# A nanobody against a bacterial NusG-like N-terminal domain

The nanobody covers a patch of a bacterial NusG-like N-terminal domain-containing protein where a helix lies beside a strand and the N-terminal tail. Exposed hydrophobic side chains mix here with glutamates.

Target: MSEQVHGTAAFAWYALRTKHQHEKSVTNVLAEKGFEVLCPTYAEVHRWKDRKKEVTLPLFPGYLFFANGLERKVDLLSTPGVCAIVSFGNTPALVPQSEIEAIQLAMLSSRVMGPHPFLKEGDRVRLRSGPLAGIEGILQKRKDGYRLVLSIELLGRSVAVEVEQSDIHRGLN

Starting nanobody: QVQLQESGGGLVQPGGSLRLSCAASGTNFRVYVTGWYRQAPGKERELVASITKRGRTNYAESVEGRFTISRDNVKNTLYLQMNSLKPEDTAMYYCRDVQYNSWGQGTQVTVSS

Predicted structure:
């Protein structure tokens, strides 16, 4: 897929630390309060007796993200299950829009994805085609294909998404 | 519960156009990053187009230049304008948001020569 950007209005993204296993409930409550929140998830297929069951799990346990809303900081922090706004000292720390959008597009892609140990260095590429076109990450070659590792640097957390060789056109422009 | 309802499909001749709509209903639903998918008989479901809340779009190579995704944040509605339709565009079309893993009934698009 080709990437286009229209009418850019900058969103300031931040991370919110939550109690473990409260990510979904906090997300729901904040959304009801009108906050713009994102709790990234992935699916695992678990065997349950004679059938398969798909279970949805948080990609970043103990965290969720929100866009804007610092003027309502007290309302945010008073929400049950919210522990803190991730900050440098007293200043809420920004999460780059590009990192958030990469996770969102990976979630839409229907590609297999899951948590990955934090990875800062490696073969950094920008995908040129396919459902993840325009996303940057660290490419890993495996026996059975390729993975793109996407990171939220602020949190020291990464996810891996399976990609096709056809997605990986190096930009020799 | 949040529900996404697709509409606007139908039968059209090659070269024709259709506009699909995806309406979101339910309490406190917000559409952040959404996409249109399609599934032809015997094939895997594929992402056709996506759009972020800010309007950043991505398209499958097979539809680039012919399809346009858009959103109306006031009406909480996602649109897919499909022009220059080809028989290979025949499929069931679905919409989805990043926060939701369920699929609705979809809307059938049939391009018949």
């Amino acid at each position: 897929m080709s990437e286009q950007v229209h009418g850019t209005a900058a969103f300031a993204w931040y991370a919110l630390r939550t109690k473990h296993q409260h990510e979904k409930s906090v997300t729901n409550v904040l959304a009801e309060k009108g906050f713009e929140v994102l709790c990234p998830t992935y699916a695992e297929v678990h065997r349950w007796k004679d059938r398969k069951k798909e279970v949805t799990l948080p990609l970043f346990p103990g965290y969720l993200f929100f866009a804007n809303g610092l003027e309502r900081k007290v309302d945010l922090l008073s929400t049950p299950g919210v522990c803190a706004i991730v900050s440098f000292g007293n200043t809420p720390a920004l999460v780059p829009q590009s990192e958030i959008e990469a996770i969102q597009l990976a979630m839409l892609s229907s590609r297999v994805m899951g948590p990955h140990p934090f990875l800062k260095e490696g073969d950094r590429v920008r995908l040129r085609s396919g459902p993840l076109a325009g996303i940057e990450g660290i490419l890993q070659k495996r026996k059975d294909g390729y993975r793109l590792v996407l990171s939220i640097e602020l949190l020291g957390r990464s996810v891996a998404v399976e990609v096709e060789q056809s997605d990986i056109h190096r930009g020799l422009n | 519960q949040v529900q996404l309802q697709e509409s606007g499909g139908g039968l059209v001749q090659p070269g024709g156009s259709l506009r699909l709509s995806c309406a979101a209903s339910g309490t406190n639903f917000r559409v952040y990053v959404t996409g249109w998918y399609r599934q032809a008989p015997g094939k895997e479901r594929e992402l056709v187009a996506s759009i972020t809340k800010r309007g950043r779009t991505n398209y499958a190579e097979s539809v680039e230049g012919r399809f346009t995704i858009s959103r109306d944040n006031v009406k909480n509605t996602l649109y897919l304008q499909m022009n220059s339709l080809k028989p290979e565009d025949t499929a069931m079309y679905y919409c989805r948001d990043v926060q939701y893993n369920s699929w609705g009934q979809g809307t059938q698009v049939t391009v018949s020569s």

The structures and binding changes are all computed predictions, not observations. Numbering runs sequentially along each chain, following no antibody scheme. Each trial modifies the template, the best design so far.

## Around the helix and its neighbouring strand

Trial 1 combines G35D, Y59V and R96V. Binder Gly35 in CDR1 grazes target Leu108, Arg96 in CDR3 grazes target Met107 and Leu108, and Tyr59 in CDR2 shares a backbone hydrogen bond with target Ser2. Following these substitutions, the complex shows greatly impaired predicted binding. No reliable pose emerges, and the blame cannot be divided among them.

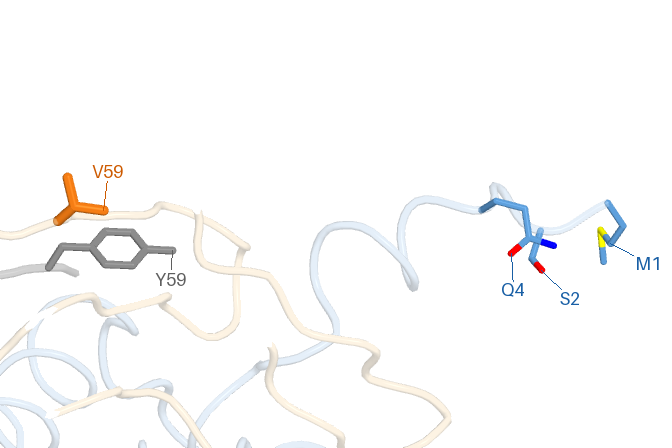
Y59V beside target Met1, Ser2 and Gln4, with the old side chain gray, the new one orange and target residues blue. Dashes in these pictures mark polar contacts in a single prediction; the text follows the consensus of the predictions, so the two can differ.

Trial 2 makes G35F alone, at the glycine bordering target Leu108. The computed verdict is strongly detrimental. The variant cannot be placed with confidence, but a ring probably needs more room than the helix leaves.

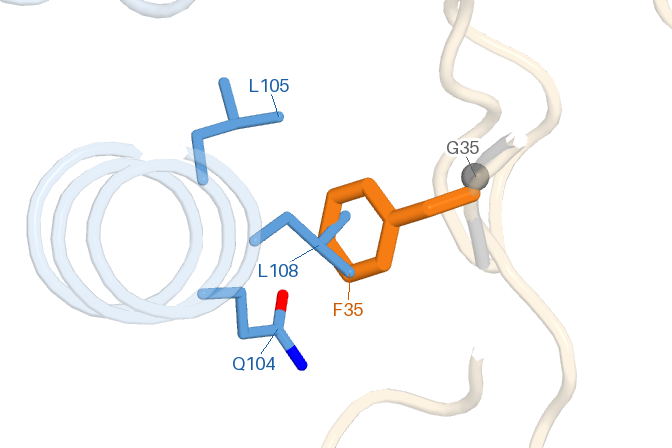
G35F laid onto the template's pose, with target Gln104, Leu105 and Leu108.

Trial 3, V33I, enlarges a CDR1 valine resting on target Gln104 and Leu108. With it, the binder is predicted to hold the target about as firmly, and valine stays. Isoleucine keeps both contacts and reaches target Leu38, apparently burying too little extra surface to matter.

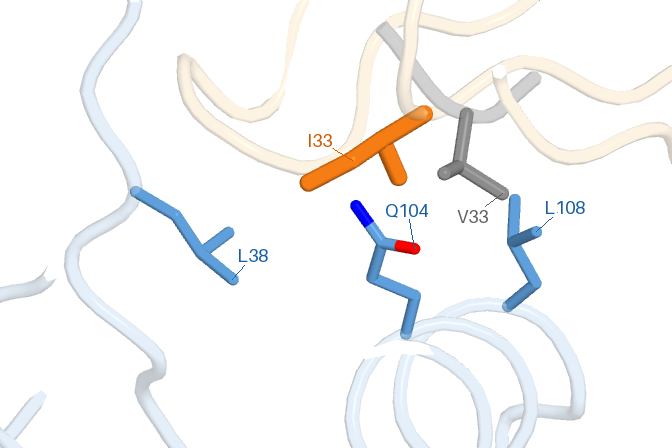
V33I among target Leu38, Gln104 and Leu108.

Trial 4 joins R30A and T34N in CDR1 with Q99A in CDR3. Binder Arg30 lies against target Gly34, Thr34 skims target Leu108, and Gln99 leans on target Leu38. Relative to the template, the variant is expected to bind worse. Its pose is uncertain, so no particular contact explains the loss.

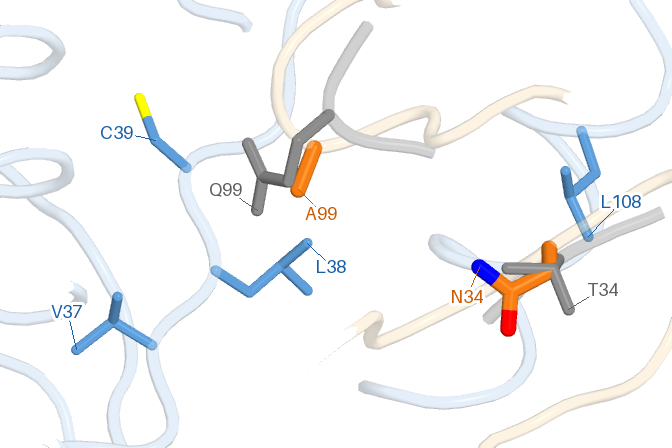
Q99A and T34N with target Val37, Leu38, Cys39 and Leu108.

Trial 5, V98Q, replaces the CDR3 valine nestled against target Met107 and Leu108. The predicted outcome is a loss of affinity. There is no dependable pose, though a longer, polar amide would plausibly suit these hydrophobic neighbours poorly.

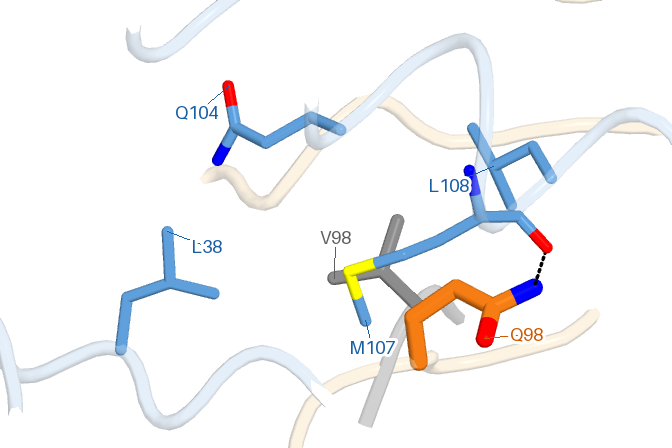
V98Q with target Leu38, Gln104, Met107 and Leu108.

Trial 6, Q99F, changes the glutamine lying on target Leu38. Afterwards, the complex shows essentially unchanged predicted binding, and the template stands. In a shifted pose, the phenylalanine meets target Lys24, Cys39 and Thr41, with a backbone hydrogen bond to the last. Binder Val31 gains target Ala31 and binder Arg96 bonds to target Ser110, but target Glu36 loses its packing with binder Tyr32 and its salt bridge with binder Lys53. Gains and losses seem to cancel.

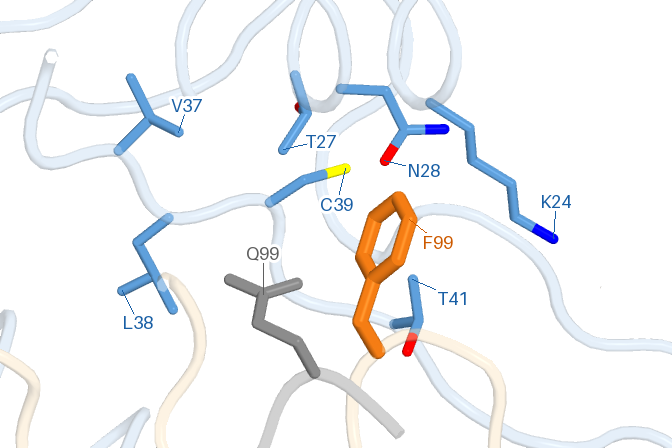
Q99F with target Lys24, Leu38, Cys39 and Thr41.

Trial 7, G35W, returns to the glycine beside target Leu108. The prediction is heavily unfavourable, with no trustworthy pose. Aspartate, phenylalanine and tryptophan here all accompany large losses, suggesting little space for a side chain, although aspartate is never tested alone.

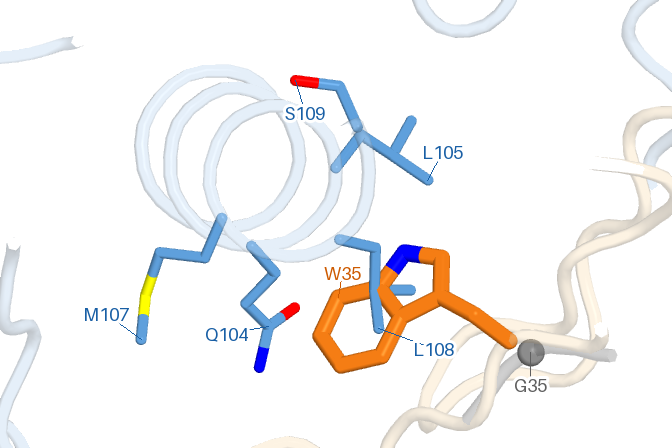
G35W laid onto the template's pose, with target Gln104, Leu105, Met107, Leu108 and Ser109.

## CDR2 and the target's N-terminal tail

Trial 8, R56K, swaps a CDR2 arginine that contacts target Glu3 and Val5 and forms salt bridges with target Glu3 and Glu101. With lysine, the modelled binder holds on about as firmly, so arginine remains. Only the Glu101 bridge survives, implying that this side chain's tail contacts contribute little.

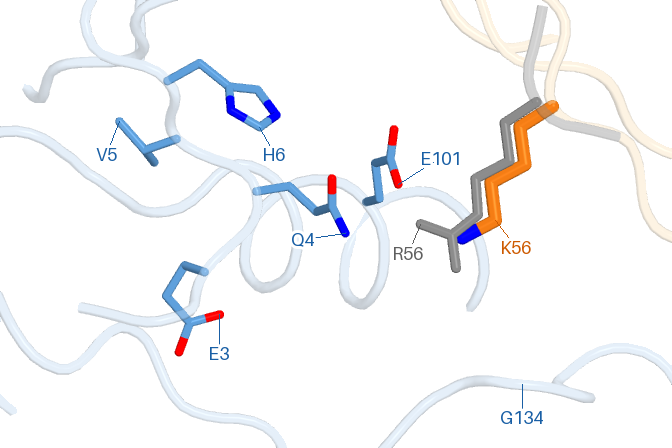
R56K with target Glu3, Val5 and Glu101.

Trial 9 combines G55L and N58Q in CDR2 with N101K in CDR3. The original residues make only glancing contacts: Gly55 with target His6, Asn58 with target Ser2, Glu3, Leu105 and Ala133, and Asn101 with target Thr56. Against the template, the variant is predicted to bind far worse. No convincing pose results. Losing glycine might strain the CDR2 turn, but none of the substitutions is isolated.

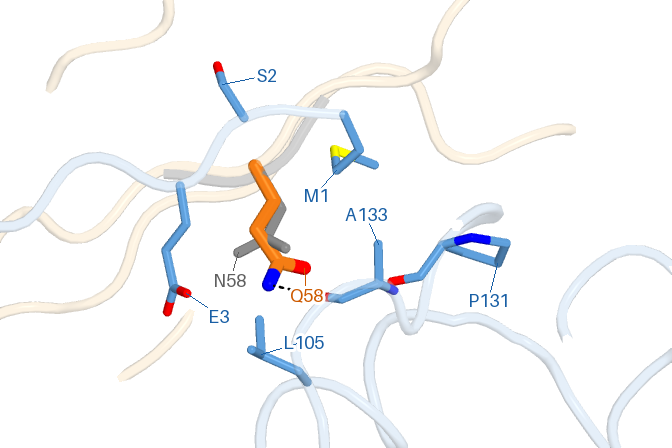
N58Q with target Ser2, Glu3, Leu105, Pro131 and Ala133.

Trial 10, Y59R, replaces the tyrosine whose backbone pairs with target Ser2. The prediction is no real change in affinity, and the template is kept. Arginine finds no lasting partner on the target, so that backbone bond looks dispensable.

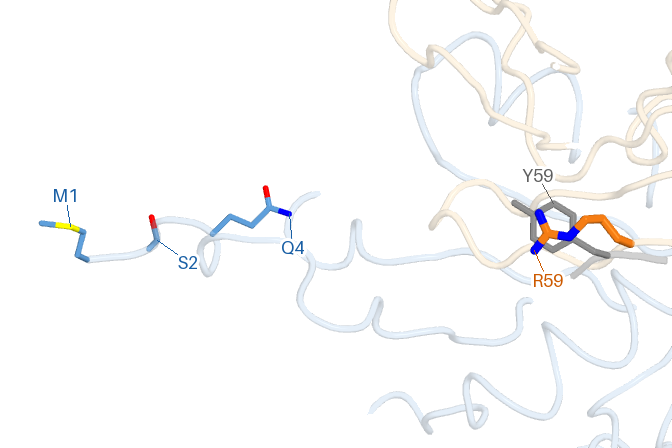
Y59R near target Met1, Ser2 and Gln4.

## The loops facing target Glu36 and Glu101

Trial 11, R30S, shortens the CDR1 arginine lying against target Gly34. Following it, the complex shows about the same computed binding, and the starting design remains the template. Serine brushes target Glu36 as the pose shifts, while binder Lys53 and Arg54 lose their packing against target Glu36 and Phe11, respectively. A long side chain seems unnecessary at this position.

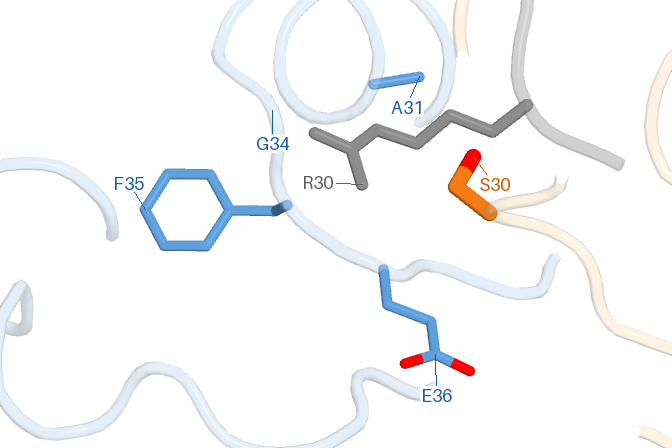
R30S with target Ala31, Gly34, Phe35 and Glu36.

Trial 12, R54S, shortens the CDR2 arginine resting on target Phe11 and Gln97. The computed verdict is strongly beneficial, and this variant becomes the template. Serine itself only grazes target Gly7 and Glu101. However, binder Thr52 now hydrogen-bonds to target Glu101 and packs against it and Leu105, while binder Val33 and Leu47 lose their packing on target Leu108. Removing the bulky arginine probably lets CDR2 settle against the helix, so the benefit may come through a neighbour.

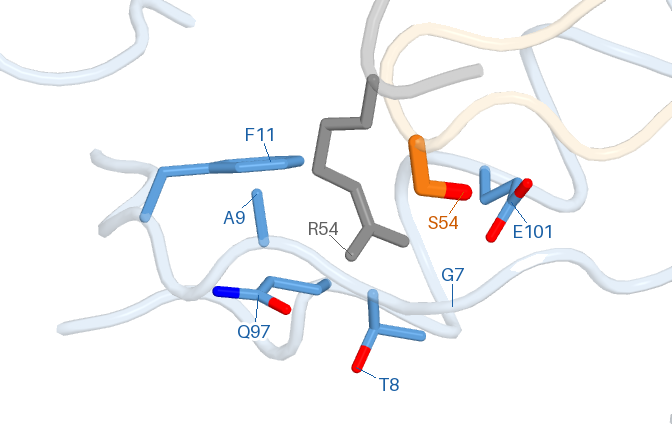
R54S with target Gly7, Phe11, Gln97 and Glu101.

## CDR1 between helix and strands

Trial 13, V33A, trims the valine that now rests only on target Gln104. With alanine, the binder is predicted to hold the target more firmly, and the substitution is carried forward. Alanine keeps that contact and adds a backbone hydrogen bond to the same glutamine. The pose shifts, bringing binder Val31 onto target Phe11 and Trp13, and binder Tyr32 onto that tryptophan. Binder Lys53 and Arg56 give up their salt bridges to target Glu36 and Glu101. Isoleucine was neutral in the earlier template, so bulk can be tolerated, but a smaller residue seems to permit a closer backbone approach.

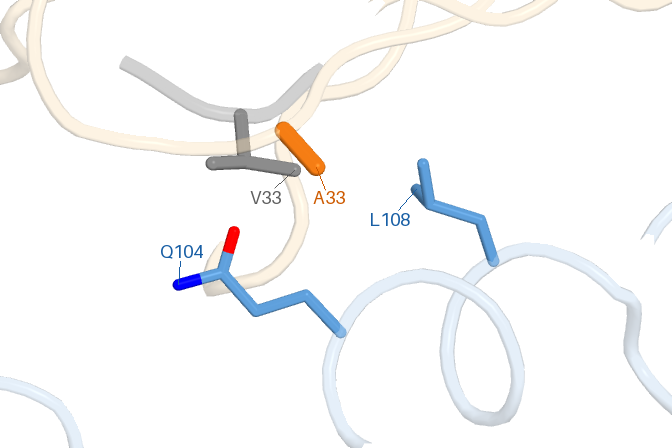
V33A beside target Gln104 and Leu108.

Trial 14, Y32R, replaces a tyrosine that lies against target Trp13, Glu36 and Val37, hydrogen-bonding to the glutamate and to the valine's backbone. Relative to the template, the variant is expected to bind worse, so tyrosine stays. The arginine and binder Lys53 both form salt bridges with target Glu36, but the tyrosine's network disappears and binder Val31 loses target Phe11, Trp13 and Glu36. Charge pairs, which compete with water, apparently cannot replace that fitted packing.

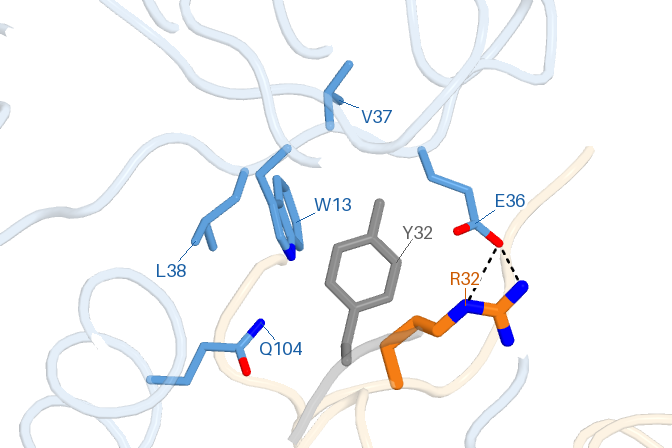
Y32R with target Trp13, Glu36 and Val37.

Trial 15 combines R30A, T34Q and K53G. In the template, Arg30 has no persistent target contact, Thr34 skims target Leu108, and Lys53 lies on target Phe11. The predicted outcome is a gain of affinity, and all three enter the template. The new residues touch only lightly: Ala30 on target Phe11, Gln34 on target Leu108, and Gly53 on target Phe11, Gln97 and Glu101. Elsewhere, binder Asn28 gains target Glu36, binder Val31 reaches target Ala67, and binder Arg96 bonds to the backbone of target Met107. Binder Tyr32 and Asn58 lose their packing on target Trp13 and Pro131, respectively. The loops may seat better, but no single substitution can take the credit. R30A also featured in trial 4's loss, with different partners and an earlier template.

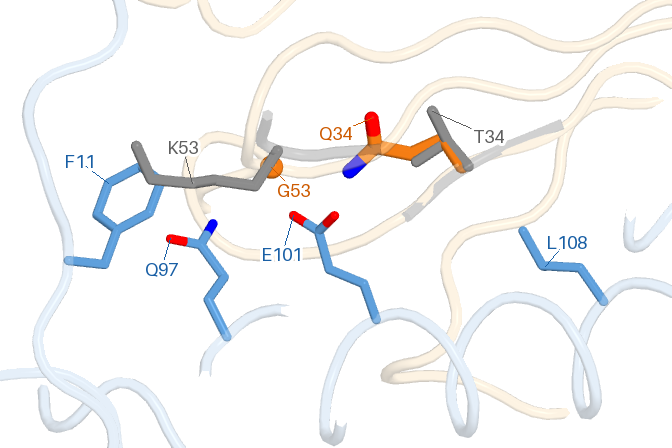
K53G and T34Q with target Phe11, Gln97, Glu101 and Leu108.

Trial 16, F29L, alters a CDR1 phenylalanine with no stable target contact. Following it, predicted binding is about unchanged, and phenylalanine is retained. Leucine also stays clear of the target. Binder Gly53 gains a backbone hydrogen bond to target Glu101, while binder Asn28 loses target Glu36 and binder Val31 loses target Ala67, plausibly an even trade.

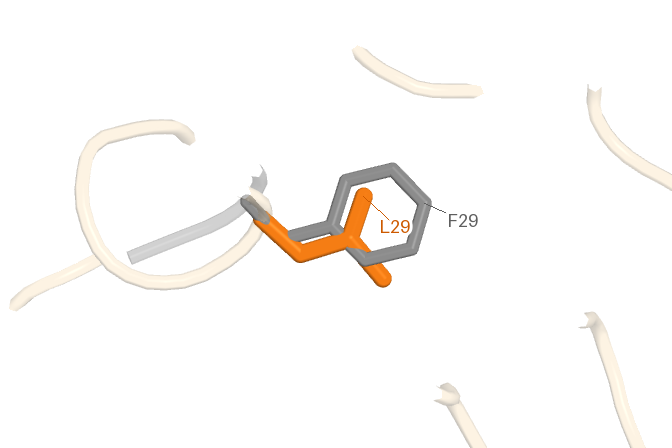
F29L, with no target residue near enough to draw.

## The whole interface

The best design carries R30A, V33A, T34Q, K53G and R54S. It is predicted to bind far better than the starting nanobody, through a confidently modelled interface.

Final nanobody: QVQLQESGGGLVQPGGSLRLSCAASGTNFAVYAQGWYRQAPGKERELVASITGSGRTNYAESVEGRFTISRDNVKNTLYLQMNSLKPEDTAMYYCRDVQYNSWGQGTQVTVSS

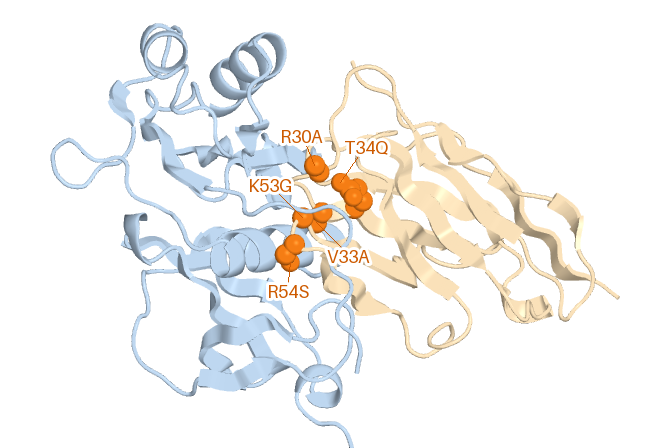
The final complex, with the target pale blue, the binder pale orange and side chains that differ from the start as orange spheres.

The predictions favour a compact hydrophobic residue at binder position 98, where valine sits among target Leu38, Gln104, Met107 and Leu108. Nearby, binder Tyr37 and Arg96 hydrogen-bond to the helix backbone. In CDR1, Val31 fits against target Phe11, Trp13, Glu36 and Ala67, and Tyr32 supplies both packing and hydrogen bonds at target Glu36 and Val37, with binder Asn28 also bonding to that glutamate.

Small residues are favoured at binder positions 33 and 54. In the final model, the Ala33 backbone bonds to target Gln104, while binder Ser54 and Thr52 both bond to target Glu101.

The predictions argue against bulk at binder Gly35, glutamine in place of binder Val98, and trading binder Tyr32 for a salt bridge. Despite its glutamates, this surface appears to prefer close packing and short hydrogen-bonding side chains to long, positively charged ones.